# Computed Effects of Stepwise Mutations in a Nanobody Against an N-Acetyltransferase

The target is an N-acetyltransferase from Flavobacteriaceae.

Target sequence: MKVSVEKNLERRRYETEVNGYTAFIEYIKAKNAIYLTHTEVPVQLEGHGVGTAMVKEVLNRLKEEGDKVAPLCPFVAAFIKKNREWVPMVADGYNVG

Starting nanobody, numbered sequentially along the chain rather than by an antibody scheme: DVQLQESGGGLVQAGGSLRLSCAASGSILSFKLVGWWRQAPGKEREFVARIESSGSTDLADSVKGRFTISIDSAENTLALQMNRLKPEDTAVYYCFAFRGRAYWGQGTQVTVSS

Every structure and every effect described here is computed with a structure prediction model, not measured.

## 1. p.Leu33Val

The mutation p.Leu33Val, in CDR1, is predicted to impair binding severely relative to the starting design. Leu33 packs against the target's Tyr35, on a strand; Val33 only grazes it. Valine is smaller than leucine, so lost hydrophobic contact probably contributes. Leu33 is kept.

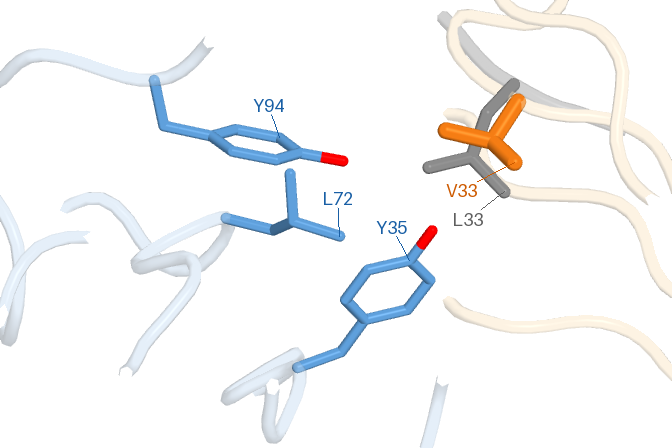
Close-up of p.Leu33Val, with the old leucine in gray, the new valine in orange and the target's Tyr35, Leu72 and Tyr94 in blue. In every panel, a dashed line is a polar contact in that particular model; the text follows the consensus of the predictions, so the two can differ.

## 2. p.Phe98Asn

In CDR3, p.Phe98Asn is predicted to destabilize the complex by a wide margin. Phe98 packs on two target residues, Thr37 on a strand and Leu72 in a loop. With Asn98, the model no longer settles on a reliable placement, so no replacement contacts can be read. Asparagine is polar and smaller, a likely poor substitute for an aromatic ring beside Leu72. The best design so far is still the starting one.

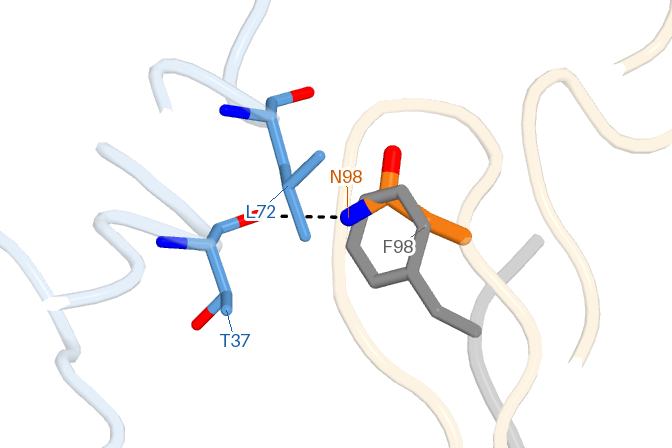
Close-up of p.Phe98Asn beside the target's Thr37 and Leu72.

## 3. p.Arg50Trp

The CDR2 mutation p.Arg50Trp is expected to reduce affinity greatly. Arg50 makes only slight contact with the target's Tyr35 and Tyr94, and the position of Trp50 is not predicted with confidence. The change swaps a charged, flexible side chain for a bulky aromatic one, which may not be accommodated here. Contacts this light do not explain so large an effect. Arg50 remains.

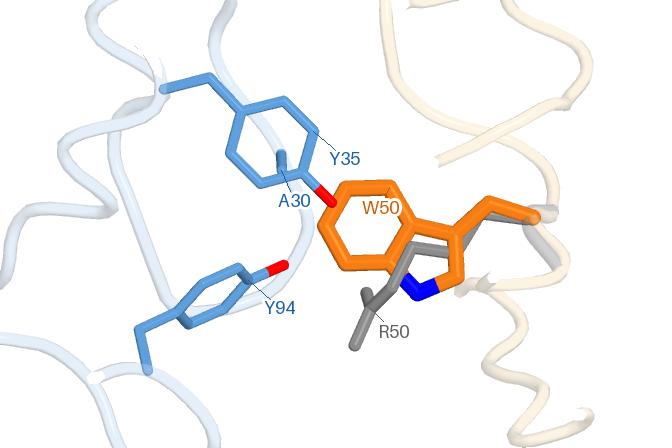
Close-up of p.Arg50Trp, laid onto the earlier design's pose, near the target's Ala30, Tyr35 and Tyr94.

## 4. p.Asp58Ser

Also in CDR2, p.Asp58Ser is predicted to impair binding by a large amount. Asp58 packs on the target's loop residue Lys31 and forms a salt bridge with it. Serine is uncharged and cannot form that salt bridge, and its own placement is uncertain. Losing the charge pairing may account for part of the effect in this design. Asp58 is retained.

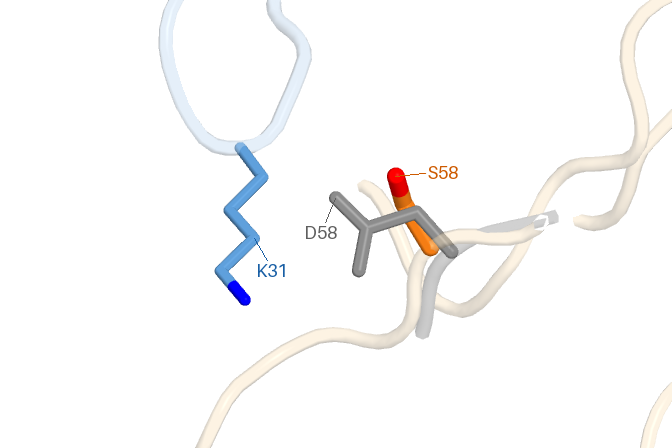
Close-up of p.Asp58Ser beside the target's Lys31.

## 5. p.Arg50Tyr

A second mutation at this CDR2 position, p.Arg50Tyr, is predicted to destabilize the complex strongly. Tyr50 touches the target's Tyr35 lightly, as Arg50 does, but the slight contact with Tyr94 is gone. Elsewhere, the binder's Trp37 stops packing on Tyr35, while its Arg45 now packs on the target's Arg12. The lost Trp37 packing may contribute, and the new contact puts two positive charges together. The best design so far does not change.

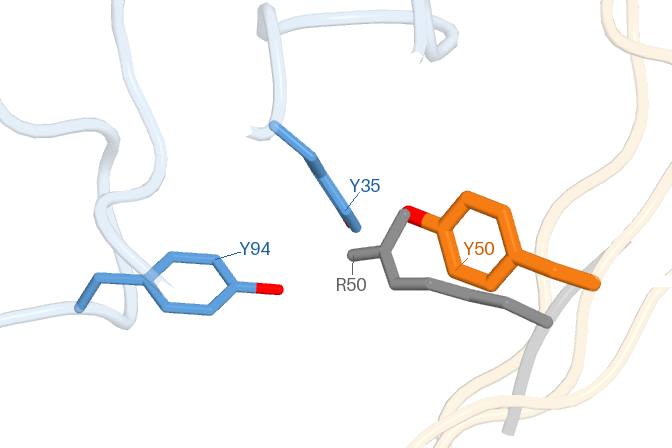
Close-up of p.Arg50Tyr with the target's Tyr35 and Tyr94.

## 6. p.Glu52Trp, p.Asp58Gln, p.Arg101His and p.Ala102Asp

This step combines two CDR2 mutations, p.Glu52Trp and p.Asp58Gln, with two in CDR3, p.Arg101His and p.Ala102Asp. Together they are expected to reduce affinity drastically. Before the change, Glu52 hydrogen-bonds to the target's Tyr94, Asp58 pairs with Lys31, Arg101 packs on His38 and Ala102 packs on Thr37. None of the four new side chains has a dependable predicted position. The loss of the negative charge facing Lys31 may matter, but the step cannot assign blame to any single mutation. All four are dropped.

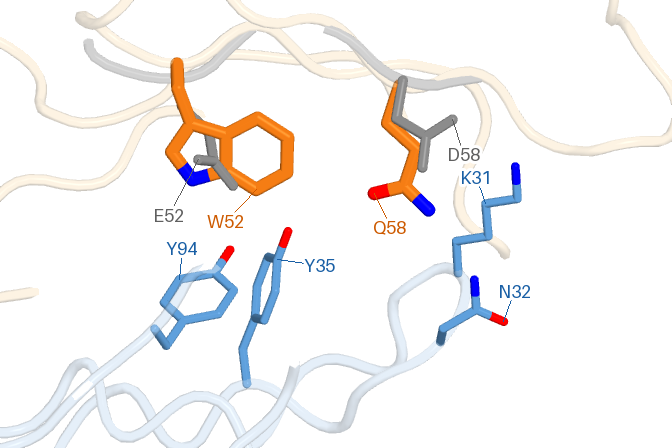
Close-up of p.Glu52Trp and p.Asp58Gln, laid onto the earlier design's pose, near the target's Lys31, Asn32, Tyr35 and Tyr94.

## 7. p.Glu52Lys

In CDR2, p.Glu52Lys is predicted to improve binding. Glu52 hydrogen-bonds to the target's Tyr94. The side chain of Lys52 instead hydrogen-bonds to the backbone of Gly93, in the same loop, and also packs on Tyr94. Lysine's long chain with a polar end plausibly allows both contacts at once. Lys52 is carried forward, making this the best design so far.

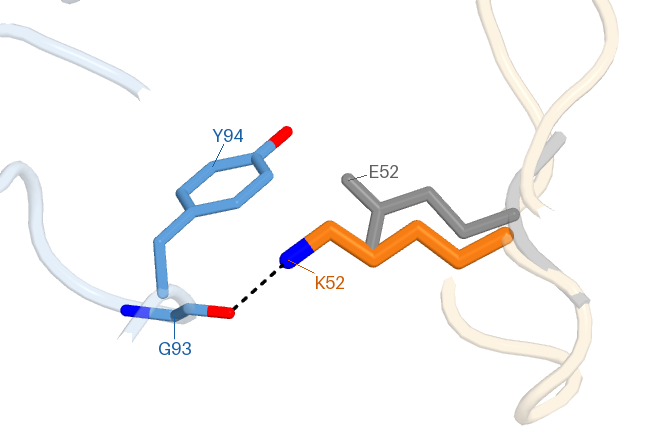
Close-up of p.Glu52Lys with the target's Gly93 and Tyr94.

## 8. p.Leu33Ile

Back in CDR1, p.Leu33Ile is predicted to impair binding severely compared with the Lys52 design. Leu33 packs on the target's Tyr35, whereas Ile33 is not placed confidently. Leucine and isoleucine are equally hydrophobic in kind and the same in atom count, so only the shape of the side chain differs. Shape may therefore matter, though the contacts do not show how. Leu33 stays.

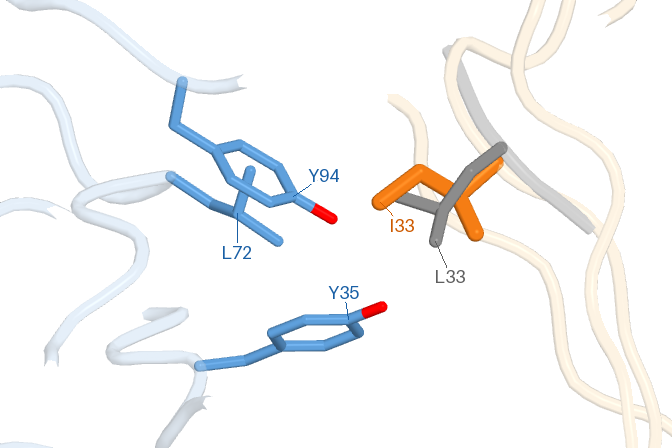
Close-up of p.Leu33Ile, laid onto the earlier design's pose, near the target's Tyr35, Leu72 and Tyr94.

## 9. p.Lys52Met, p.Ser54Asp, p.Thr57Ile and p.Asp58Ala

Four CDR2 mutations are made together: p.Lys52Met, p.Ser54Asp, p.Thr57Ile and p.Asp58Ala. The set is predicted to destabilize the complex. Met52 still packs on the target's Tyr94 but loses the hydrogen bond to the backbone of Gly93. Ala58 only brushes Lys31 and cannot form the salt bridge that Asp58 makes. Positions 54 and 57 have no lasting target contact before or after. The lost polar contacts may contribute, but the individual effects cannot be separated. The Lys52 design remains the best so far.

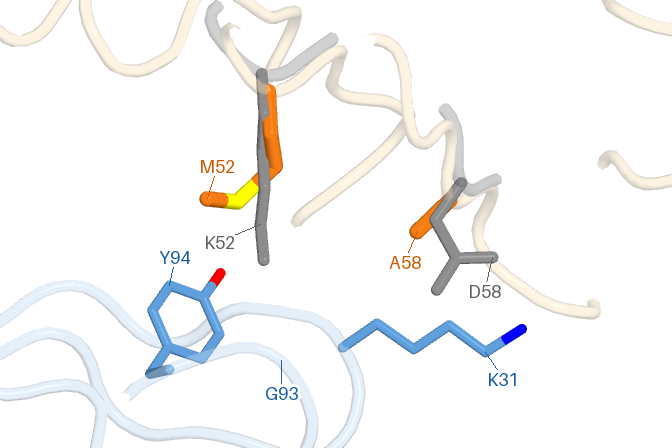
Close-up of p.Lys52Met and p.Asp58Ala near the target's Lys31, Gly93 and Tyr94.

## 10. p.Lys32Gln

The CDR1 mutation p.Lys32Gln is predicted to leave binding essentially unchanged. Lys32 packs on the target's Leu72, and the shorter, uncharged Gln32 makes only marginal contact with it. The weaker contact comes at no clear predicted cost, which suggests that the interface depends little on this side chain. With no gain to carry forward, Lys32 is kept.

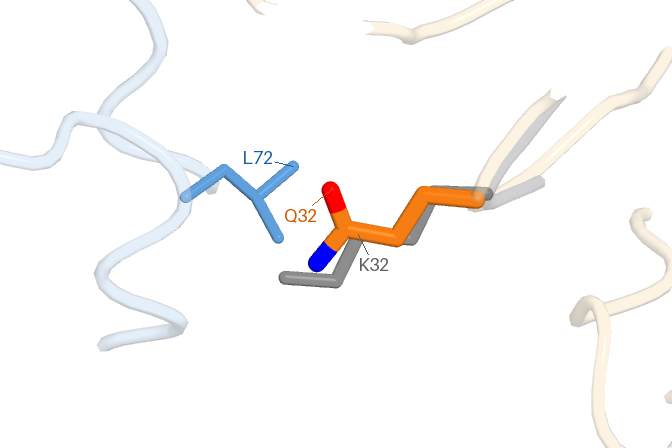
Close-up of p.Lys32Gln beside the target's Leu72.

## 11. p.Gly100Asp

In CDR3, p.Gly100Asp is expected to reduce affinity by a large amount. Gly100 lies against the target's Thr37 with only slight contact, and Asp100 has no stable contact at all. Glycine has no side chain, so the loop may not tolerate a larger, charged residue here. The small change in contacts does not by itself explain the size of the effect. Gly100 is retained.

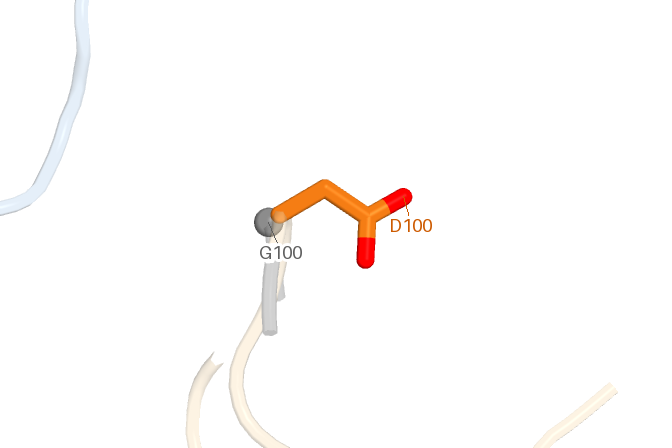
Close-up of p.Gly100Asp, with no target residue near enough to be drawn.

## 12. p.Arg50Glu, p.Lys52Tyr, p.Phe96Val and p.Phe98Gln

This step joins p.Arg50Glu and p.Lys52Tyr in CDR2 to p.Phe96Val and p.Phe98Gln in CDR3. The combination is predicted to impair binding severely. It replaces Arg50, which lightly touches the target's Tyr35 and Tyr94; Lys52, which contacts Gly93 and Tyr94; Phe96, which packs on the strand residue Ile28; and Phe98, which packs on Thr37 and Leu72. The model gives no trustworthy position for any replacement. Putting polar glutamine in place of Phe98 is a plausible contributor, but the four effects remain entangled. The best design so far is unaltered.

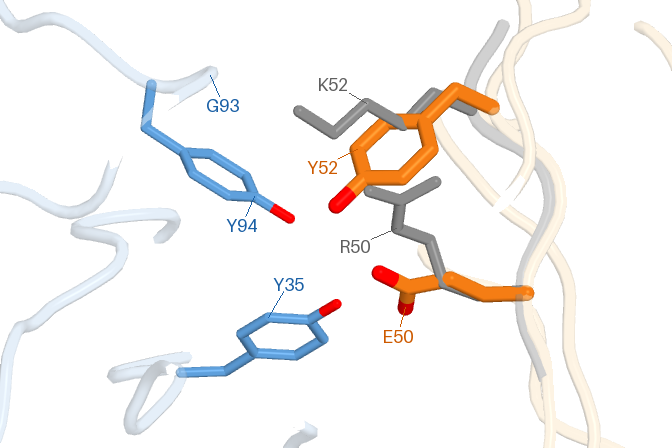
Close-up of p.Lys52Tyr and p.Arg50Glu, laid onto the earlier design's pose, near the target's Tyr35, Gly93 and Tyr94.

## 13. p.Phe96Leu

The CDR3 mutation p.Phe96Leu is predicted to stabilize the complex. Both Phe96 and Leu96 pack on the target's Ile28, so the contact list does not distinguish them. Leucine is smaller than phenylalanine while remaining hydrophobic, and may simply fit better against this aliphatic neighbor. Leu96 joins Lys52 in the best design so far.

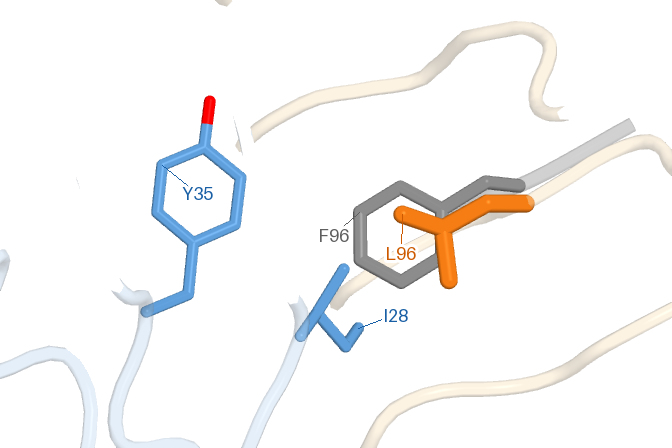
Close-up of p.Phe96Leu with the target's Ile28 and Tyr35.

## 14. p.Phe98Met

Also in CDR3, p.Phe98Met is expected to reduce affinity. Phe98 packs on the target's Thr37 and Leu72; Met98 keeps Leu72 but exchanges Thr37 for Tyr35. Methionine is hydrophobic but lacks an aromatic ring, which may be why it falls short. Phe98 is kept.

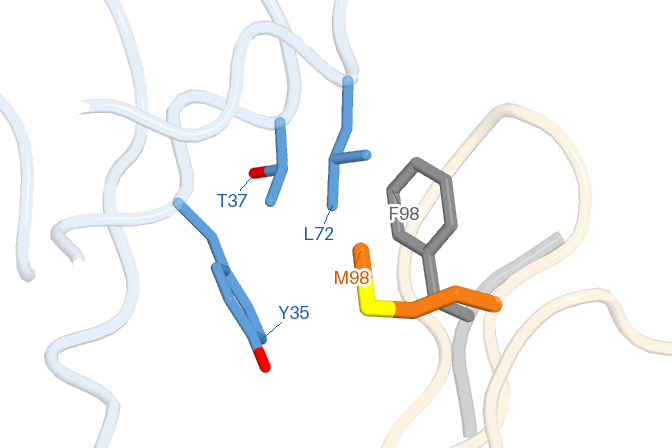
Close-up of p.Phe98Met near the target's Tyr35, Thr37 and Leu72.

## 15. p.Leu33Ile, p.Thr57Ile, p.Asp58Ala and p.Leu59Tyr

One CDR1 mutation, p.Leu33Ile, is combined with three in CDR2: p.Thr57Ile, p.Asp58Ala and p.Leu59Tyr. Together they are predicted to improve binding. Ile33 packs on the target's Tyr35, as Leu33 does, and also on Leu72. Ala58 gives up the salt bridge and most of the contact with Lys31. Position 57 has no steady target contact in either form, and residue 59 keeps its backbone hydrogen bond to Lys31. The added hydrophobic contact at Leu72 may help, but no single mutation can be credited. All four are carried forward as part of the best design so far.

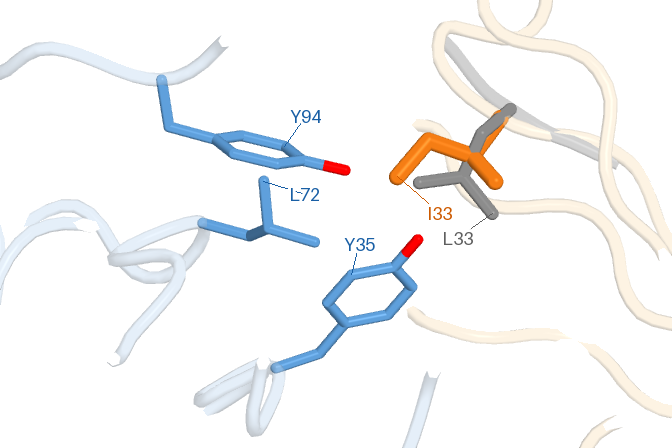
Close-up of p.Leu33Ile with the target's Tyr35, Leu72 and Tyr94.

## 16. p.Arg50Phe

In CDR2, p.Arg50Phe is predicted to destabilize the complex. Phe50 keeps a light touch on the target's Tyr35 but loses the one on Tyr94. The binder's Glu44 gains a salt bridge with the target's Lys7 and a hydrogen bond to Tyr27, while Lys52 switches its hydrogen bond from the backbone of Gly93 to Tyr94. Against this, Ile33 no longer packs on Leu72, nor Trp37 on Tyr35. The lost hydrophobic packing may outweigh the polar gains. Arg50 is retained.

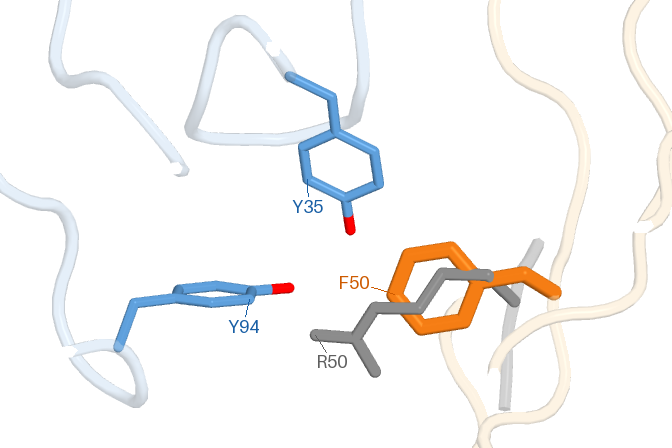
Close-up of p.Arg50Phe with the target's Tyr35 and Tyr94.

## 17. p.Ala58Tyr

The CDR2 mutation p.Ala58Tyr is predicted to impair binding. Ala58 scarcely meets the target's Lys31, whereas Tyr58 packs on it. The added contact would suggest a gain, so the contacts do not explain the result; tyrosine's much greater size may carry a cost elsewhere. Ala58 stays in the best design so far.

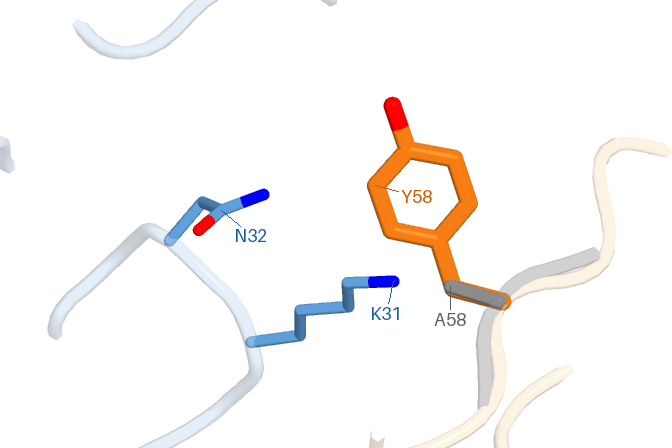
Close-up of p.Ala58Tyr near the target's Lys31 and Asn32.

## 18. p.Leu96Glu

In CDR3, p.Leu96Glu is expected to reduce affinity severely. Leu96 packs on the target's Ile28, and Glu96 has no confidently predicted position. A negatively charged side chain is a poor match for a hydrophobic neighbor, which probably underlies the effect. Leu96 is kept.

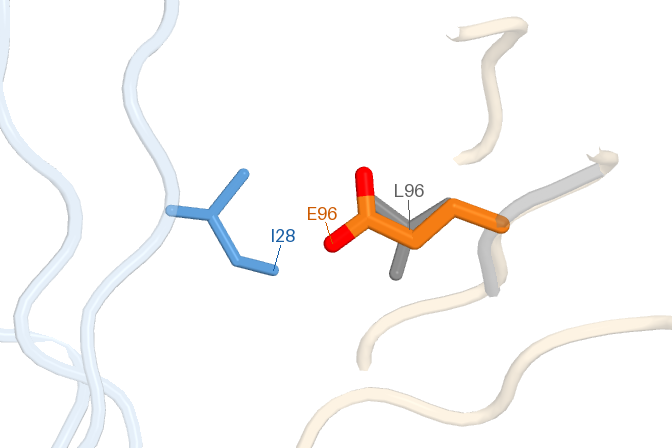
Close-up of p.Leu96Glu, laid onto the earlier design's pose, beside the target's Ile28.

## 19. p.Arg50Lys

The CDR2 mutation p.Arg50Lys is predicted to impair binding. Lys50 gains a hydrogen bond to the target's Tyr35. Glu44 also gains one to Tyr27, and Arg45 packs on Arg12. In exchange, Ile33 loses its packing on Leu72 and Lys52 its hydrogen bond to the backbone of Gly93. Lysine keeps the positive charge, so charge alone does not seem to be what makes arginine suitable. Arg50 remains.

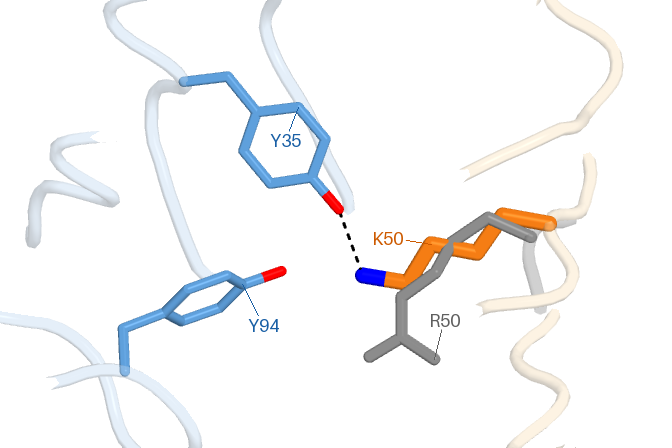
Close-up of p.Arg50Lys with the target's Tyr35 and Tyr94.

## The overall best design

The best design overall is the one from step 15, predicted to bind far better than the starting nanobody. It carries Ile33, Lys52, Ile57, Ala58, Tyr59 and Leu96.

Final sequence: DVQLQESGGGLVQAGGSLRLSCAASGSILSFKIVGWWRQAPGKEREFVARIKSSGSIAYADSVKGRFTISIDSAENTLALQMNRLKPEDTAVYYCLAFRGRAYWGQGTQVTVSS

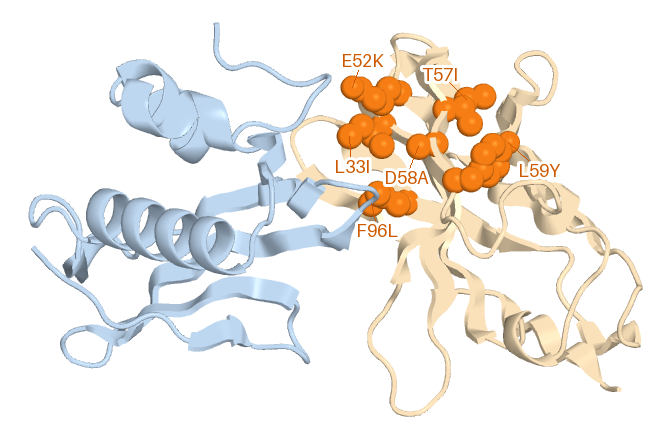
The whole final complex, with the target in pale blue, the binder in pale orange and the side chains that differ from the start as orange spheres.

## What this target wants from a binder

The predictions favor a hydrophobic core with a few well-placed polar contacts. Position 98 needs phenylalanine against Thr37 and Leu72: methionine is predicted to be weaker, and asparagine much weaker. Position 96 favors leucine against Ile28; phenylalanine is workable, but a charge should be avoided. Position 33 calls for an aliphatic side chain facing Tyr35, though the choice depends on context: isoleucine fares badly alone in an earlier design, yet belongs to the best combination.

At position 52, lysine is favored for reaching both Gly93 and Tyr94. Position 50 is best left as arginine, since every replacement tried is predicted to do worse, although its light contacts do not say why. Gly100 should stay free of an acidic side chain, while position 32 appears tolerant.

Position 58 carries a subtler lesson. Serine fares badly in place of the original aspartate, yet alanine is accepted within the best combination, and tyrosine then adds contact without a predicted benefit. A salt bridge to Lys31 from this position is therefore not essential in every context, and more contact is not always better. In the final model, the framework residues Trp37, Phe47 and Trp104 supply further packing, and Asp61 keeps a salt bridge with Lys31. None of these four was varied, so keeping them is a cautious choice rather than a tested rule.